# Side chains at the interface of a nanobody and ribosomal protein uL24

The target was the bacterial large ribosomal subunit protein uL24.

Target sequence: MQKKLHIKKGDTVVVIAGNSKGQKGRVLEVIRKTDRAIVEGVNMMKKHTKPNAEAPQGGIIEREAPVHISNLMLVDPKTGEATRVGKKLNDDGKLVRISKKTGEEIK

Starting nanobody, numbered sequentially along the chain: QVQLQESGGGLVQPGGSLRLSCAASGFTSSITMMRWYRQAPGEEREFVAFIDYQLRITNYADSVKGRFTISRDNGKNTLYLQMNSLKPEDTAVYFCVAEDRGLRTSWGQGTQVTVSS

Backbone model:
Amino acid sequence: MQKKLHIKKGDTVVVIAGNSKGQKGRVLEVIRKTDRAIVEGVNMMKKHTKPNAEAPQGGIIEREAPVHISNLMLVDPKTGEATRVGKKLNDDGKLVRISKKTGEEIK
Amino acid sequence: QVQLQESGGGLVQPGGSLRLSCAASGFTSSITMMRWYRQAPGEEREFVAFIDYQLRITNYADSVKGRFTISRDNGKNTLYLQMNSLKPEDTAVYFCVAEDRGLRTSWGQGTQVTVSS
């Protein structure tokens, strides 16, 4: 049975623990196998990289390293506050994510 | 620790304008975002606007969108709220709030805005 994750690609999140605590960004990728996410601008680490479009010469570049989802909370899109995620049925009968702080839908 | 002091409140007629200021002092380099809240007599505090320094975004409560503008000075130590087209419903104590990298929040003491003919 597939594990249910509280975040998805495109969410804005904040790191709540560890060396990256307080850093915020948009989720670029969710790695379900390890329960981690790549978050834009968060957990920047040096990486030995072969030549590619971003680093034509290769070498050492800074890239986002994965962050475990247990260290991430969603940022309420209306108020900018960190919030836990709830669920409710919308007017169309679809289950949607909501901010527990405001009740606002998290798309 | 961040300390916040609001100013610029006062009495204004409907349709008028005010600019609120929030001076931040202390460890202001750790501030990651700032917000305005307001509280009318007998009501709960309500969100007004935020500016996020990391994500470089702003947003507003629907009731003030298009009339209020949140901004800051270049040094990040003064937050502003430009309030135009003021209505009696905007009457409240306005609070400045800062969030730092440790996810701690600091609140100012508030400044009274009264919109009355």

All structures and changes in binding described here were computed, not measured.

## CDR2 and CDR3 at the target's Lys24 and Lys78

The first variant was L55Y/E99L. The binder's Leu55, in CDR2, rested against the target's Thr12 and Lys24, while Glu99, in CDR3, formed a salt bridge with that same lysine. Taken together, the swaps appeared to disfavor predicted binding strongly, and the model could no longer place the nanobody reliably. Leucine cannot pair with a charge and tyrosine needs extra room, so either swap could have been responsible.

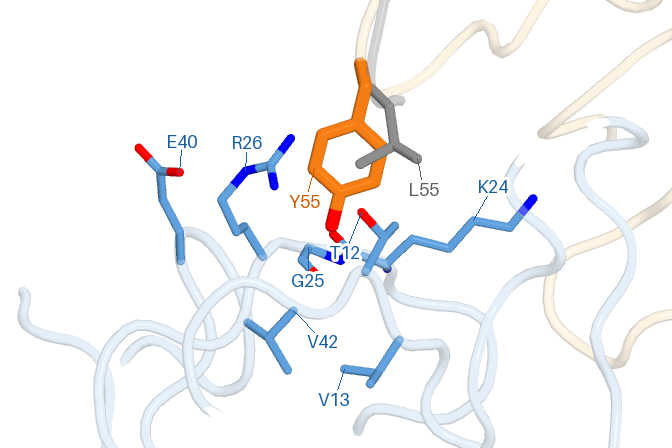
L55Y overlaid on the earlier pose near Thr12, Lys24 and Gly25, with the old side chain gray, the new one orange and target residues blue. Here and below, any dashes link polar atoms that lie close in one sampled model; the discussion ignores those that don't recur across predictions.

N59I replaced a CDR2 asparagine that hydrogen-bonded to the backbone of the target's Pro77 and Lys78. Applied to this binder, it yielded a much looser predicted complex, with no dependable pose. Isoleucine is close in size but has no polar group to offer that backbone, which probably mattered.

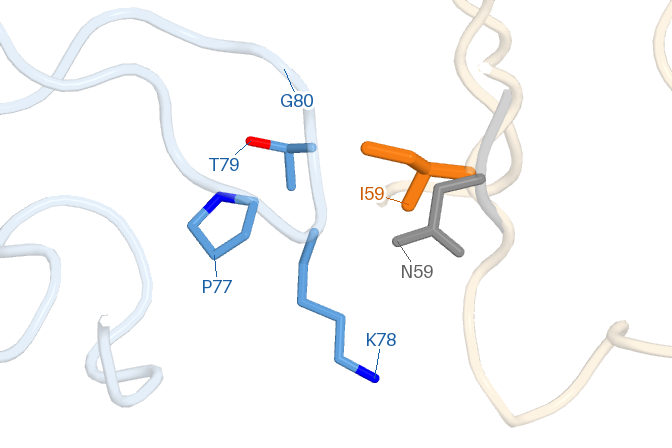
N59I overlaid on the earlier pose beside target residues Pro77 to Gly80.

N59D/R101L changed the same asparagine along with CDR3's Arg101, which only grazed the target's Lys21, Gly22 and Gln23. Predicted affinity fell far below that of the reference, the best design so far, and the binding mode became uncertain. Aspartate keeps asparagine's shape but cannot donate a hydrogen bond to a backbone carbonyl. That is a plausible cause, though R101L may have contributed.

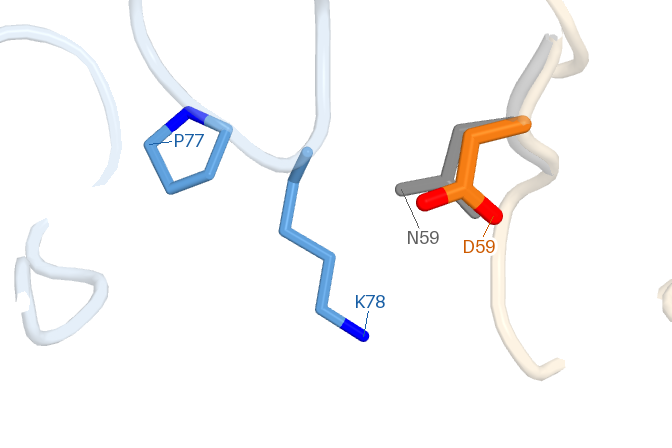
N59D overlaid on the earlier pose next to the target's Pro77 and Lys78.

R104G removed a CDR3 side chain that had no lasting contact with the target. Predicted binding deteriorated, and the starting design remained the reference. The new pose was unreliable, and contacts do not explain the loss, although glycine may have made the loop too flexible.

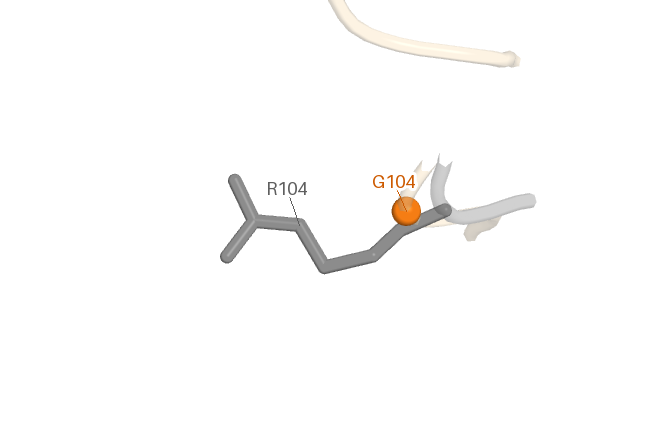
R104G, with no target residue near enough to draw.

D52S/L55F altered two CDR2 residues: Asp52, salt-bridged to the target's Lys24, and Leu55, lying against Thr12 and Lys24. Under these swaps, modelled binding was far worse, and no trustworthy complex emerged. As in the first variant, an acidic partner of Lys24 disappeared while position 55 gained a ring, so lost charge and added bulk could not be told apart.

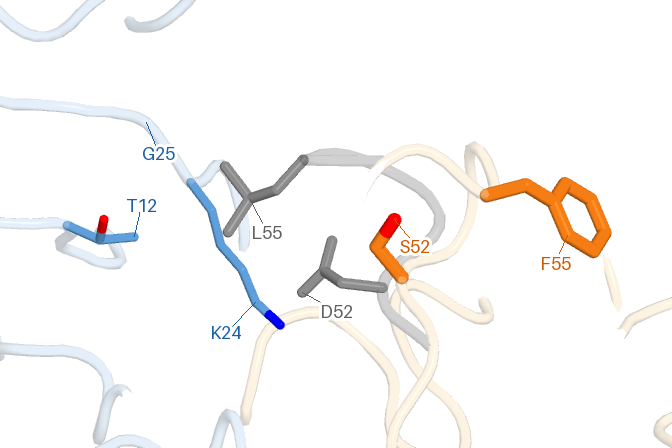
D52S/L55F overlaid on the earlier pose near the target's Thr12, Lys24 and Gly25.

## Around the target's Gly22 and Pro77

R101F exchanged the arginine that skimmed the target's Lys21 to Gln23 for an aromatic residue. Per the model, it probably boosted affinity, and it became the reference. Phe101 settled against Gly22 and made a backbone-to-backbone hydrogen bond with it. Glycine leaves the main chain exposed, which may suit a flat ring better than a flexible cation near lysines. Elsewhere, the binder's Lys65 no longer sat close to the like-charged target Lys78.

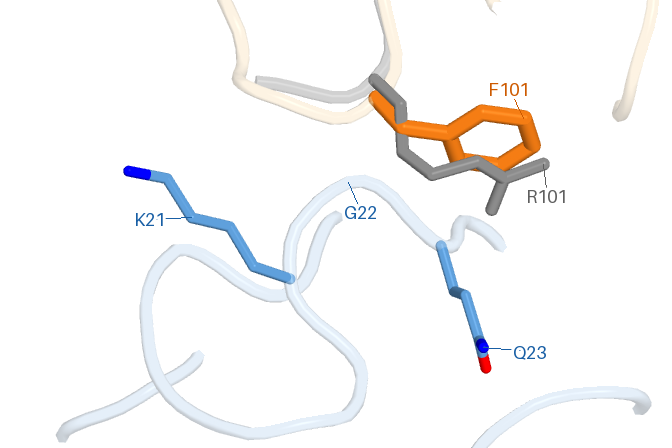
R101F beside the target's Lys21, Gly22 and Gln23.

Q54G/F101P changed that new phenylalanine and CDR2's Gln54, which hydrogen-bonded to the backbone of the target's Gly22 and Lys24 and leaned on Lys24. As a pair, the swaps appeared to weaken predicted binding greatly, leaving the pose unresolved. Glycine has no side chain to reach the target, and proline has no backbone NH to donate, so both holds on Gly22 may have been lost.

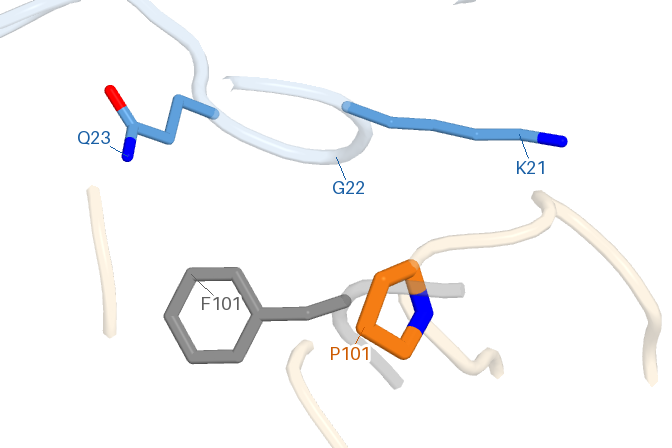
F101P near the target's Lys21, Gly22 and Gln23.

N59Q lengthened Asn59, which now hydrogen-bonded to the backbone of the target's Pro77 and rested against Lys78. The swap produced a far looser binder in the prediction, without a credible pose. Glutamine carries the same amide on a chain one carbon longer, suggesting that reach mattered as well as polarity.

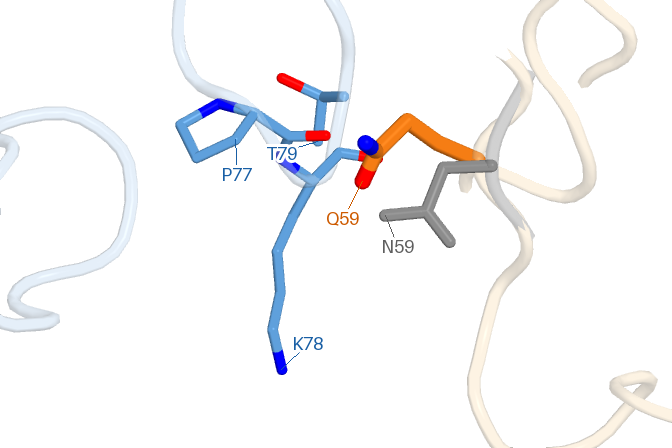
N59Q overlaid on the earlier pose beside the target's Pro77, Lys78 and Thr79.

T105N changed a CDR3 threonine that made no consistent contact with the target. Predicted affinity increased, and the swap joined R101F in the reference. Asn105 did not engage the target either, so contacts offer no explanation for the gain.

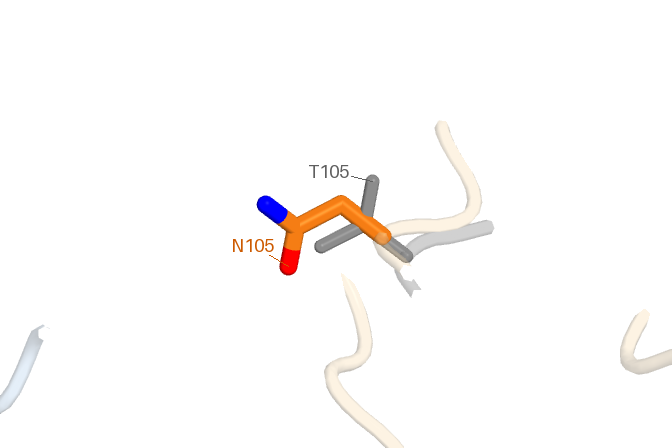
T105N, with no target residue within drawing range.

## The faces of CDR2 and CDR3

F50Q/D52S replaced CDR2's Phe50, which covered the target's Lys78, Thr79 and Gly80, and Asp52, the salt-bridge partner of Lys24. Computed binding dropped sharply against the reference, and the nanobody found no convincing placement. Both a broad nonpolar surface and a charge pair were removed, and neither loss was tested alone.

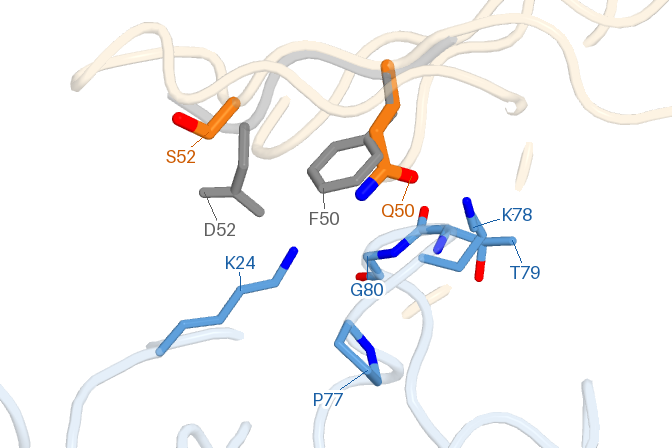
F50Q/D52S overlaid on the earlier pose near the target's Lys24 and Pro77 to Gly80.

Q54E put an acid in place of Gln54, which hydrogen-bonded to the backbone of the target's Gly22 and Lys24 and lay along Gln23 and Lys24. With this swap, predicted binding was much worse and the pose doubtful. A negative charge might look attractive beside a lysine, but glutamine's hydrogen bonds went to the main chain. Glutamate, like glycine earlier, lacks the side-chain donor those bonds probably required.

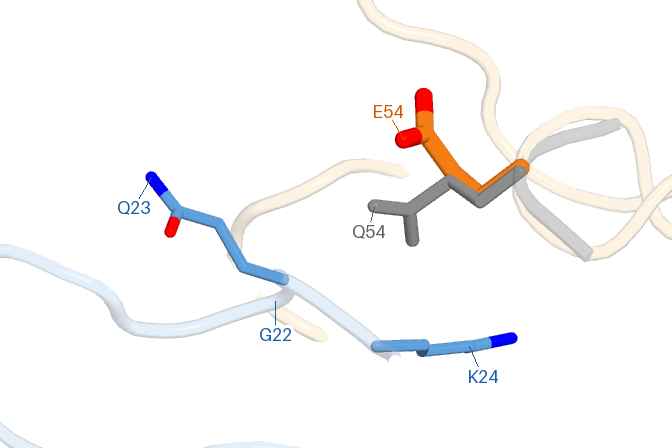
Q54E beside the target's Gly22, Gln23 and Lys24.

F101R restored the original arginine in place of the phenylalanine that lay against the target's Gly22 and bonded to its backbone. According to the model, this probably lowered affinity, so Phe101 stayed. Arg101 merely brushed Lys21 and Gly22, the backbone hydrogen bond vanished, and the binder's Gln54 lost touch with the target's Gln23. The reversal supported the idea that the ring helped seat CDR3.

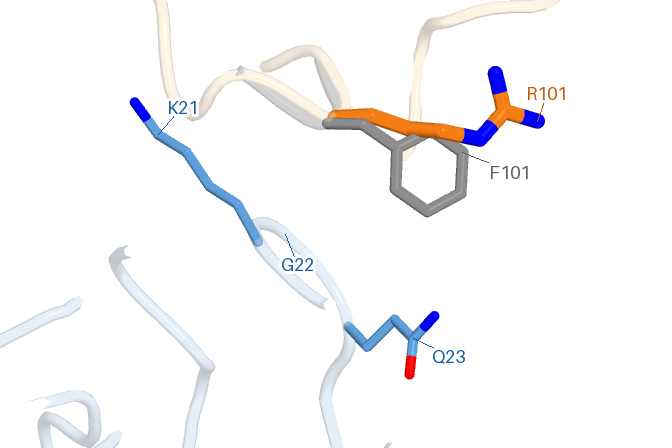
F101R next to the target's Lys21, Gly22 and Gln23.

## The target's Pro77 to Glu81 stretch and Lys24

M33A/Y53F shortened CDR1's Met33, which touched the target's Gly80, and removed the hydroxyl from CDR2's Tyr53, which had no persistent target contact. Together, the swaps appeared to favor predicted binding, and both entered the reference.

Ala33 made only glancing contact with the target's Lys24, and Phe53 stayed clear of the target. The binder's Arg35 gave up its salt bridge with the target's Glu81, gained hydrogen bonds to the backbone of Thr79 and Gly80, and came near the like-charged Lys24. The smaller residue at 33 may have let Arg35 resettle, but neither swap could be credited individually.

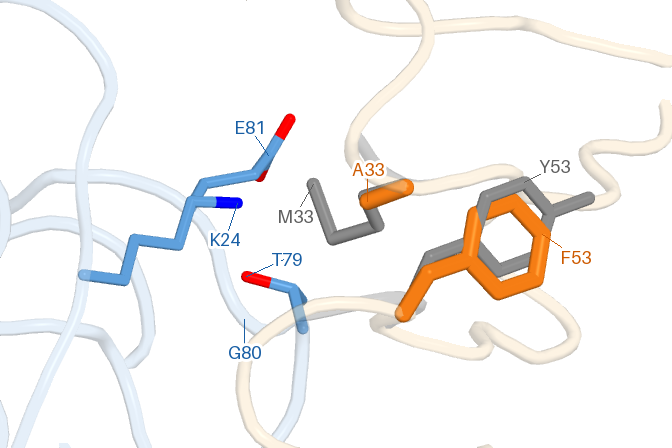
M33A/Y53F with the target's Lys24, Thr79, Gly80 and Glu81.

N59Y placed a large ring where Asn59 had bonded to the backbone of the target's Pro77 and touched Lys78. It gave a much weaker predicted binder. Tyr59 lay against Lys78 and hydrogen-bonded to it, but the Pro77 bond was gone. The binder's Phe50 also lost contact with the target's Lys78, as did Leu55 with Gly25. The new bond apparently could not make up for the disturbed fit.

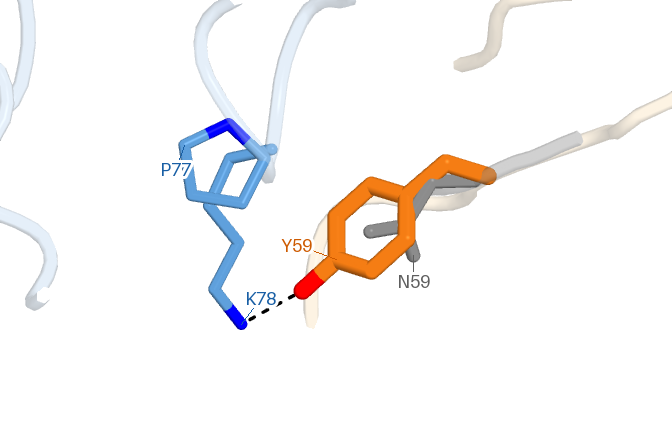
N59Y beside the target's Pro77 and Lys78.

L55G/N59L removed the Leu55 side chain from the target's Thr12, Lys24 and Gly25 and took the Asn59 amide away from Pro77. Expected affinity decreased steeply, with no well-defined complex. This fitted the earlier results at position 59, though lost packing at 55 could also have played a part.

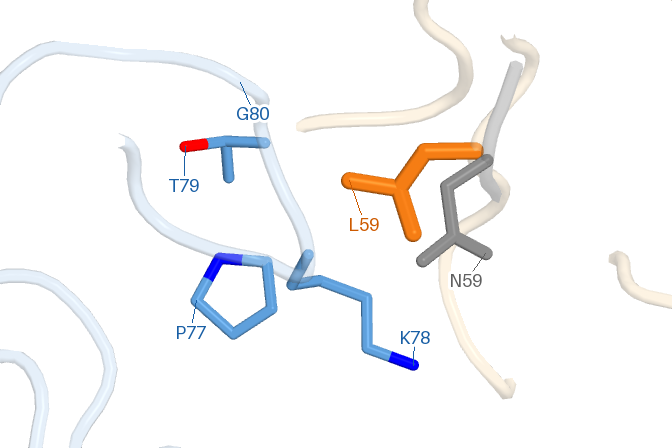
N59L overlaid on the earlier pose near target residues Pro77 to Gly80.

E99Y replaced the CDR3 glutamate that was salt-bridged to the target's Lys24. Predicted binding fell far short of the reference, and the pose could not be trusted. Because this swap came alone, it gave the clearest sign that Lys24 favors an acidic partner here, although tyrosine's bulk may have added to the cost.

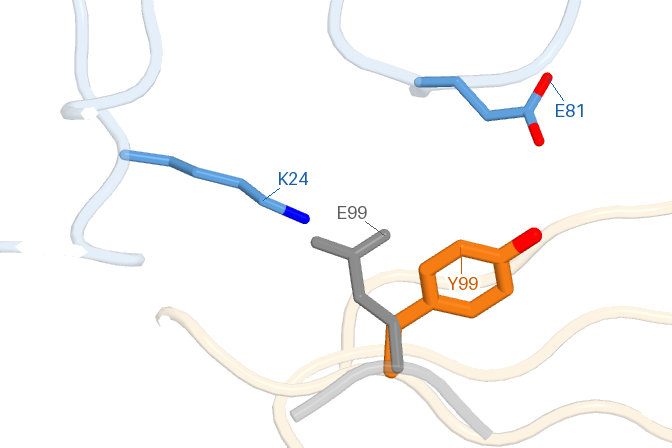
E99Y overlaid on the earlier pose near the target's Lys24 and Glu81.

## The whole interface

The best design carried M33A/Y53F/R101F/T105N. It was predicted to bind far better than the starting nanobody, and its interface was modelled with confidence.

Final sequence: QVQLQESGGGLVQPGGSLRLSCAASGFTSSITAMRWYRQAPGEEREFVAFIDFQLRITNYADSVKGRFTISRDNGKNTLYLQMNSLKPEDTAVYFCVAEDFGLRNSWGQGTQVTVSS

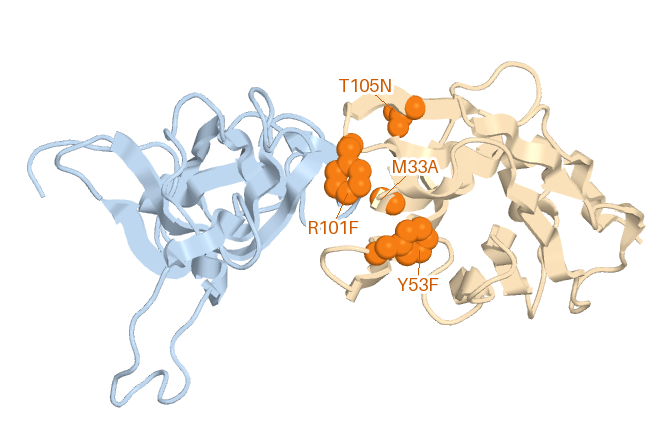
The final complex, with the target pale blue, the binder pale orange and the changed side chains as orange spheres.

## What uL24 wants from a binder

Around the target's Lys24, the predictions favored acidic residues at binder positions 99 and 52, with Leu55 lying alongside, though 52 and 55 were only changed in pairs. Exposed target backbone favored neutral amides: Gln54 for Gly22 and Lys24, and the shorter Asn59 for Pro77. Phenylalanine suited Gly22 better than arginine did at position 101.

On the target's Lys78 to Glu81 stretch, the binder's Phe47 and Phe50 supplied aromatic packing, Arg35 and Tyr37 hydrogen bonds, and Asp62 a salt bridge. Its Leu103 covered the target's Ile16, Lys21 and Gly22. Of these binder residues only Phe50 was varied, so their importance rests mainly on the modelled structure.

The predictions also favored Asn105 and the Ala33/Phe53 pair, despite little or no direct contact. They argued against glycine at 104, against removing the acids around Lys24, and against trading a well-placed amide for an acid, a hydrophobe or a longer side chain.